# A nanobody against a Piscirickettsiaceae cold shock domain

The binder covered a patch of β-strands and adjoining loops on a cold shock domain-containing protein from Piscirickettsiaceae, where exposed aromatic rings lay among basic and polar side chains. All structures and outcomes here were computed, with the modelled interface as the basis for comparison, and none was measured.

Target sequence: MKNMKFQGKVLNWNDEKGFGFVEPNGGGKRAFVHIKAFKPRSRRPVNGEIIVYELVQDNNNRYKAENIQFARDARHLKKRSQAKKRQSLG

Starting nanobody sequence: QVQLQESGGGLVQPGGSLRLSCAASGTTLKNKELGWYRQAPGKERELVASIFPDGATQYAESVEGRFTISRDNVKNTLYLQMNSLKPEDTAMYYCRDEIDDSWGQGTQVTVSS

Structure prediction before any mutation:
């Protein structure tokens, strides 16, 4: 599915190795999370933090999260984009 | 060096059961994401079951309710209990250490009447 975003909670984060998992809100498949998949990459996740992400499958159909943002930052970035839109129109 | 060895495959009739084992050496299976995969002739390898560091499990829709993944930390062994087997479950079955990206050699499961 193109551009569908999911929301879920980070769990079992291994900060040394830069990976963990996401438990989706409302059910579905738990997915692997790597620190390099975060956009923007401004800070490290902690267990319990809510993220927004795209769910993909690799060549062996293992579930992975891509294009990850923190839910707090995603709301912030959305407000900036809307403000820029209004400025260019007005 | 991580080594994974599957066993327990074989020929069974539809409706039968098998338990696959994956013995590990050179690593511990405790607190890891591990998986069972299968590959039928002419098809892509597919994830069948996962167990996560916290002990949670998840399954492909095609096997949910029939297969159970489990881990024995004392024996350092991963299991797949397969019940109510169907001909479409026929495949080579592989265990995988998702953390070290290590695969076993596979064990054949054949379900035929």
């Amino acid at each position: 599915m193109k551009n569908m975003k999911f929301q879920g909670k980070v769990l079992n984060w291994n900060d040394e190795k830069g990976f963990g998992f996401v438990e989706p809100n409302g059910g579905g498949k738990r997915a692997f999370v790597h620190i390099k998949a975060f956009k923007p990459r401004s800070r490290r996740p902690v267990n319990g933090e809510i993220i927004v992400y795209e769910l993909v499958q690799d060549n062996n159909n293992r579930y992975k999260a891509e294009n990850i943002q923190f839910a707090r930052d995603a709301r912030h970035l959305k407000k900036r984009s809307q403000a820029k839109k209004r400025q260019s129109l007005g | 060096q991580v080594q994974l060895q599957e066993s327990g495959g074989g020929l069974v009739q539809p409706g039968g059961s098998l338990r696959l084992s994956c013995a590990a050496s050179g690593t511990t299976l405790k607190n890891k994401e591990l998986g069972w995969y299968r590959q039928a002739p002419g098809k892509e390898r597919e994830l069948v079951a996962s167990i996560f560091p916290d002990g949670a499990t998840q399954y492909a829709e095609s096997v949910e309710g029939r297969f159970t993944i489990s881990r024995d930390n004392v024996k350092n062994t991963l299991y797949l209990q397969m019940n109510s087997l169907k001909p479409e479950d026929t495949a080579m079955y592989y265990c995988r250490d998702e953390i070290d990206d290590s695969w076993g050699q596979g064990t054949q499961v054949t379900v035929s009447s």

Residues are numbered sequentially along each chain, without an antibody numbering scheme. At the start, the binder's CDR1 and CDR2 met the target's F21, CDR2 also lay along K29 and R30, and CDR3 reached F19 and R62. The binder's framework met the target's N60.

## 1. R to Q at position 96

The binder's R96, in CDR3, only grazed the target's D58, N60 and R62. According to the prediction, changing it to Q made the binder worse at holding the target. Q96 made no lasting contact, and the binder's E33 lost its salt bridge to the target's R62, so the cost may have been indirect.

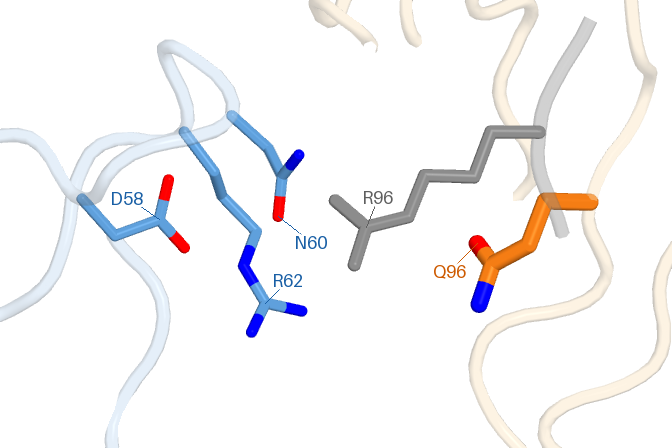
R to Q at position 96 near the target's D58, N60 and R62, with the old side chain gray, the new one orange and target residues blue. These views use one predicted model apiece and draw its polar contacts as dashes; some don't hold up in repeat predictions, and the text doesn't count them.

## 2. E to Y at position 33 and Q to E at position 58

In CDR1, E33 rested on the target's F21 and paired with its R62. In CDR2, Q58 lay against the target's K29 and R30 and hydrogen-bonded to the R30 backbone. With both replaced, predicted binding deteriorated sharply. The mutant could not be placed reliably, and this result alone could not separate the two mutations.

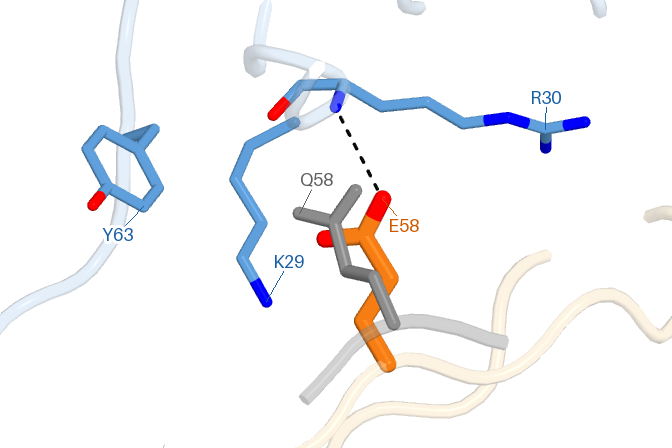
Q to E at position 58, with the target's K29, R30 and Y63.

## 3. E to R at position 33

This mutation reversed the charge of the residue touching the target's F21 and R62. In the model, the mutant underperformed the best design so far. R33 still met F21, but the salt bridge was gone, and contacts from the binder's P53, E98 and W103 were lost as others formed. A positive charge probably sat poorly beside the target's R62.

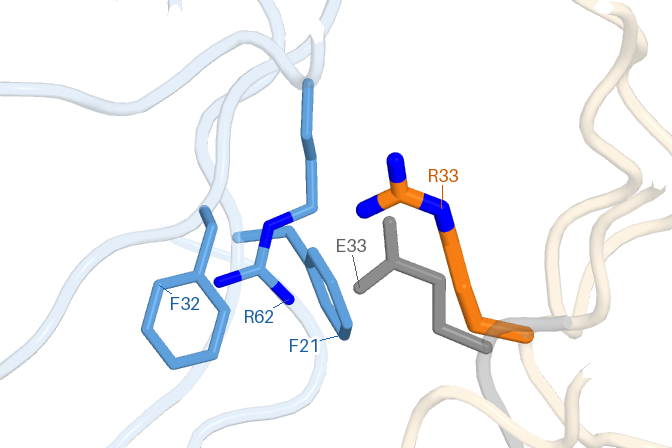
E to R at position 33, with the target's F21, F32 and R62.

## 4. P to G at position 53

The binder's P53, in CDR2, leaned on the target's F21. The glycine mutant was predicted to be neither stronger nor weaker, and it was not kept. G53 made no stable contact. The binder's E33 traded its salt bridge for a hydrogen bond to the target's N12, and D100 paired with the target's K17, so gains may have offset losses.

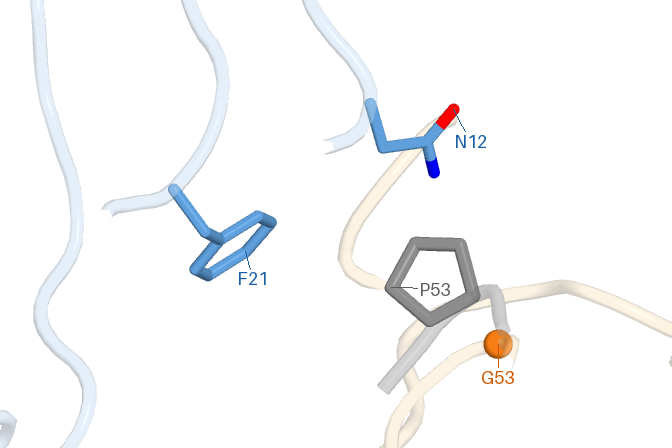
P to G at position 53, with the target's N12 and F21.

## 5. Q to R at position 58

The binder's Q58 ran alongside the target's K29 and R30, bonded to the latter's backbone. For the arginine mutant, computed binding was far lower. No dependable arrangement of the complex emerged. A longer, positive side chain beside two basic residues may have been both crowded and repelled.

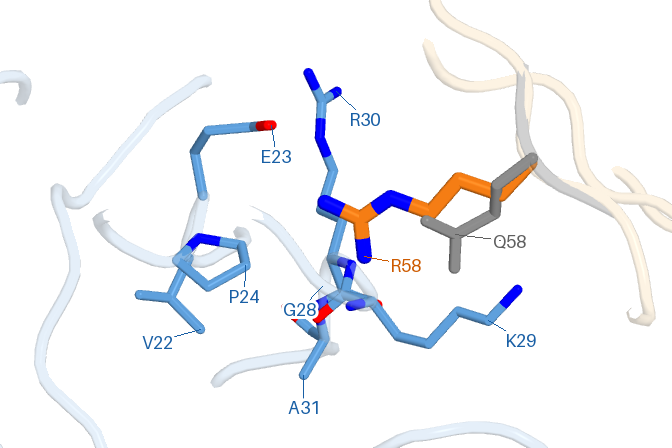
Q to R at position 58, laid onto the earlier design's pose, with nearby target residues including G28, K29 and R30.

## 6. E to Y at position 33 and R to Q at position 96

The binder's E33 contacted the target's F21 and R62, while R96 brushed its D58, N60 and R62. Predicted binding was enhanced by the pair, and this mutant became the best design so far.

Y33 lay against F21, and Q96 had no regular partner. The binder's L47 gained contact with the target's R62, and P53 with its N12. Because Q96 alone had done worse, the tyrosine was the likelier source of the gain, perhaps because a ring suited this aromatic patch. It was never tried alone, however, and the two mutations may have depended on each other.

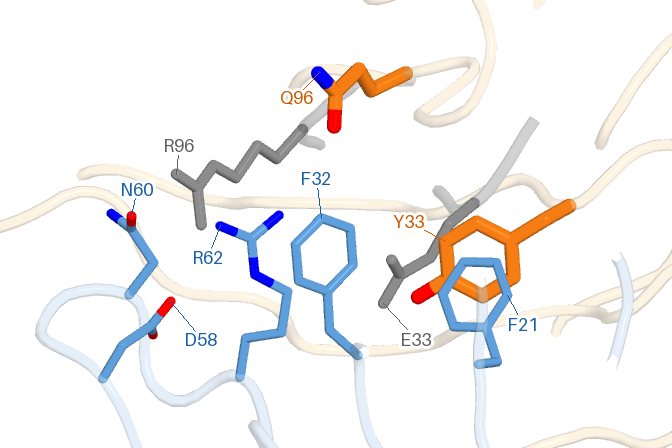
E to Y at position 33 and R to Q at position 96, with the target's F21, F32, D58, N60 and R62.

## 7. Y to E at position 33 and A to P at position 56

The binder's Y33 sat against the target's F21, and A56, in CDR2, was in marginal contact with its R30. According to the prediction, these mutations made the binder much worse at holding the target. Its position on the target became uncertain. Losing the ring, constraining CDR2 with proline, or both could have been responsible.

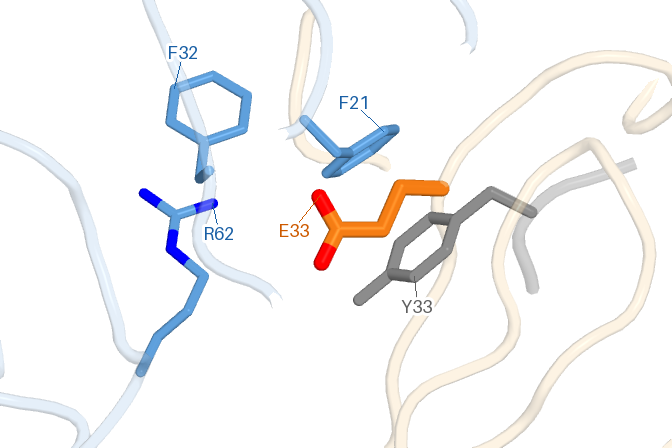
Y to E at position 33, with the target's F21, F32 and R62.

## 8. D to G at position 54 and Q to Y at position 58

In CDR2, D54 formed a salt bridge with the target's R30, and Q58 bonded to that residue's backbone while touching K29. With both changed, modelled binding deteriorated severely. No trustworthy binding mode was found. Two links to R30 had been altered at once, so neither mutation could be singled out here.

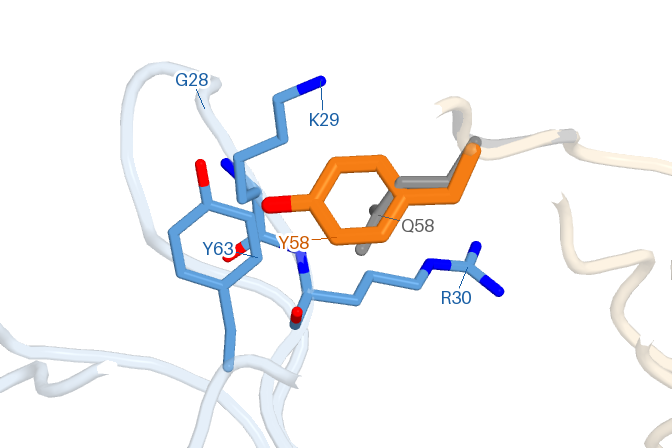
Q to Y at position 58, laid onto the earlier design's pose, with the target's G28, K29, R30 and Y63.

## 9. Q to E at position 58

Here the amide of Q58, beside the target's K29 and R30, became a carboxylate of similar size. The mutant was predicted to underperform the best design so far by a wide margin.

E58 kept the same contacts, including the backbone hydrogen bond, and the binder's E98 even gained one with the target's F32. The contacts did not explain the drop, although nearby positive charge was evidently not enough to make an acid suitable. This mutation could also have accounted for the result of mutant 2.

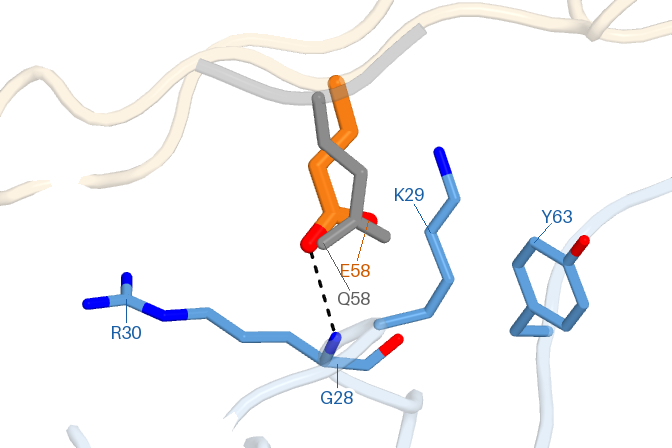
Q to E at position 58, with the target's G28, K29, R30 and Y63.

## 10. A to G at position 56

The binder's A56 only skimmed the target's R30. The glycine mutant was expected to be neither the stronger nor the weaker binder, and it was not carried forward. G56 skimmed R30 in the same way, suggesting that the methyl group mattered little. Elsewhere, the binder's E98 paired with the target's K17, and I99 left its F19.

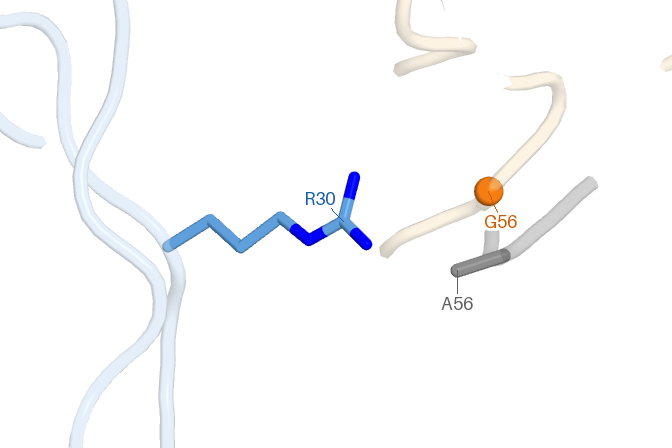
A to G at position 56, with the target's R30.

## 11. D to G at position 54

This mutation removed the acid that paired with the target's R30, leaving the binder's Q58 in place. Computed binding was much lower, and the model found no convincing placement. The salt bridge was probably an anchor for CDR2, though glycine may also have loosened the loop.

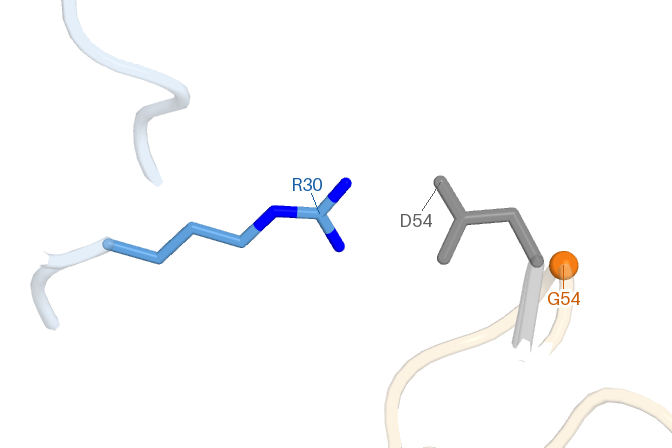
D to G at position 54, laid onto the earlier design's pose, with the target's R30.

## 12. D to Y at position 100

The binder's D100, in CDR3, had no consistent contact with the target. Predicted binding was enhanced by tyrosine there, and the mutant became the best design so far.

Y100 hydrogen-bonded to the target's D58 and R62 and lay against N60 and R62. In the framework, R45 gained a hydrogen bond to the target's N60, and E46 met its N61. Tyrosine likely suited this polar loop by offering both a broad ring and a hydroxyl able to donate and accept hydrogen bonds.

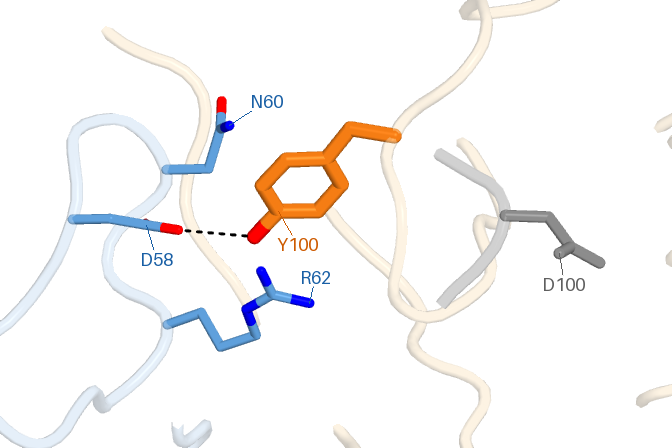
D to Y at position 100, with the old binder laid onto the new pose beside the target's D58, N60 and R62.

## 13. I to R at position 99

By this stage I99, in CDR3, no longer touched the target consistently. According to the prediction, arginine made the binder better at holding the target, and this became the best design so far. R99 had no steady partner either, but the binder's Y33 gained contact with the target's F32. The benefit may have come from a shift in the loops, as no contact of R99 explained it.

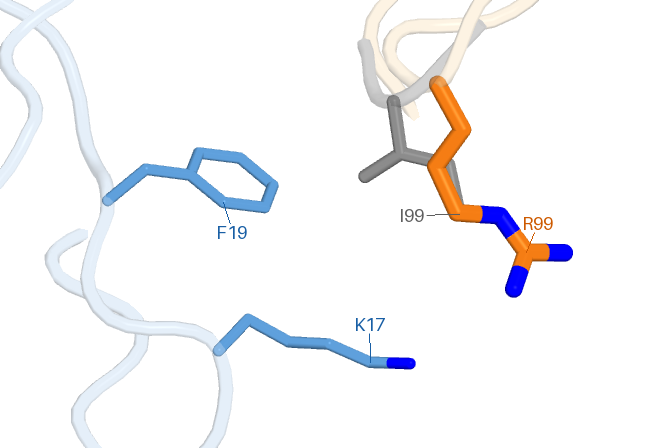
I to R at position 99, with the target's K17 and F19.

## 14. Y to D at position 33

The binder's Y33 now spanned the target's F21, F32 and R62. With aspartate there, predicted binding deteriorated greatly. D33 kept contact with F21 and hydrogen-bonded to the target's N12, but reached neither F32 nor R62. The binder's Y37 and R45 also lost the target's N60, and P53 lost F21. A short acid apparently could not cover the surface that the ring had.

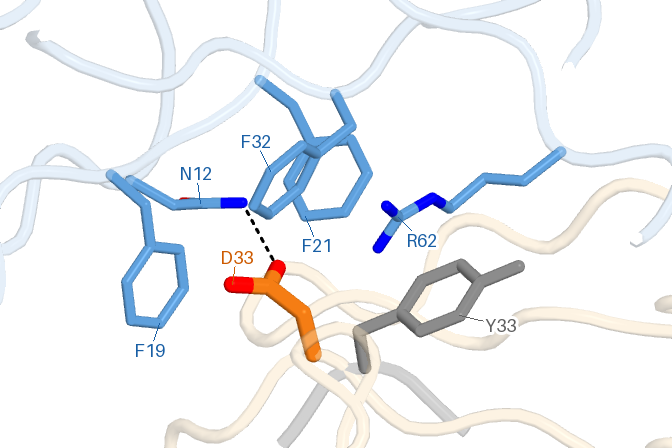
Y to D at position 33, with the target's N12, F19, F21, F32 and R62.

## 15. E to A at position 98 and Y to R at position 100

The binder's E98 lay against the target's F19 and F32, with a backbone hydrogen bond to R62, while Y100 engaged its D58, N60 and R62. In the model, the double mutant fell far short of the best design so far. A98 retained only F19, R100 made no lasting contact, and the binder's Y33 lost F32. CDR3 had given up most of its hold, though each mutation's share was unresolved.

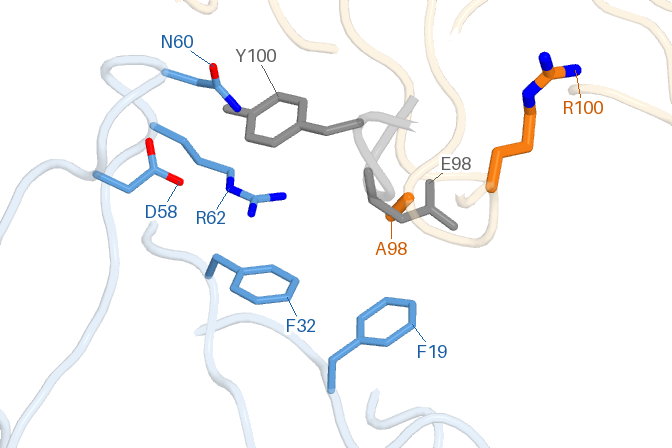
E to A at position 98 and Y to R at position 100, with the target's F19, F32, D58, N60 and R62.

## 16. Q to Y at position 58

The binder's Q58 still lay along the target's K29 and R30 and bonded to the R30 backbone. The tyrosine mutant was predicted to be much the weaker binder, and it could not be positioned with confidence. Together with the arginine and glutamate mutants, this suggested a site that needed both glutamine's size and its neutral amide.

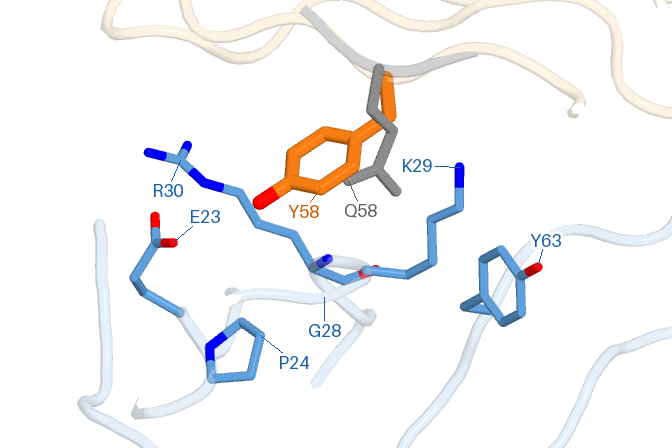
Q to Y at position 58, laid onto the earlier design's pose, with nearby target residues including K29, R30 and Y63.

## The final design and what the target wants

The best design overall was mutant 13, which carried E to Y at position 33, R to Q at position 96, I to R at position 99 and D to Y at position 100. It was predicted to bind far better than the start, with a confidently modelled interface.

Final nanobody sequence: QVQLQESGGGLVQPGGSLRLSCAASGTTLKNKYLGWYRQAPGKERELVASIFPDGATQYAESVEGRFTISRDNVKNTLYLQMNSLKPEDTAMYYCQDERYDSWGQGTQVTVSS

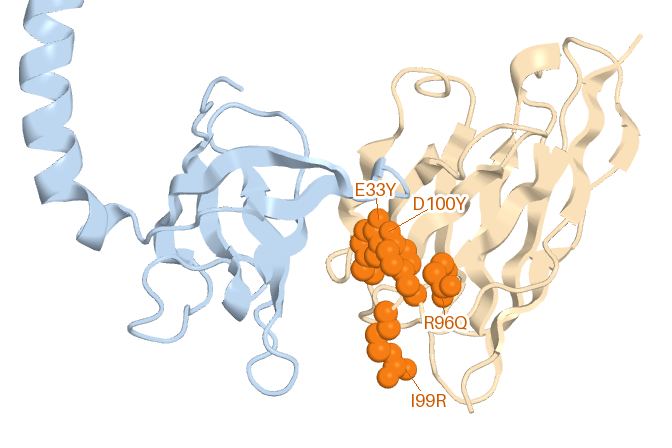
The whole final complex, with the target pale blue, the binder pale orange and side chains that differ from the start as orange spheres.

The predictions favored tyrosine at binder position 33, covering the target's F21, F32 and R62, and another at position 100, bonding to its D58 and R62. In CDR2 they favored an acid at position 54 for the target's R30 and glutamine at position 58 along K29 and R30. The binder's E98 covered the target's F19 and F32, and framework residues Y37, R45, L47 and W103 gathered around its N60, though none of these was changed alone.

Arginine was favored over isoleucine at position 99 for unclear reasons, Q96 helped only if at all in company with Y33, and positions 53 and 56 tolerated glycine. The predictions argued against charged side chains at position 33, removing the acid at 54, replacing E98 and Y100 together, and every substitute tried for Q58.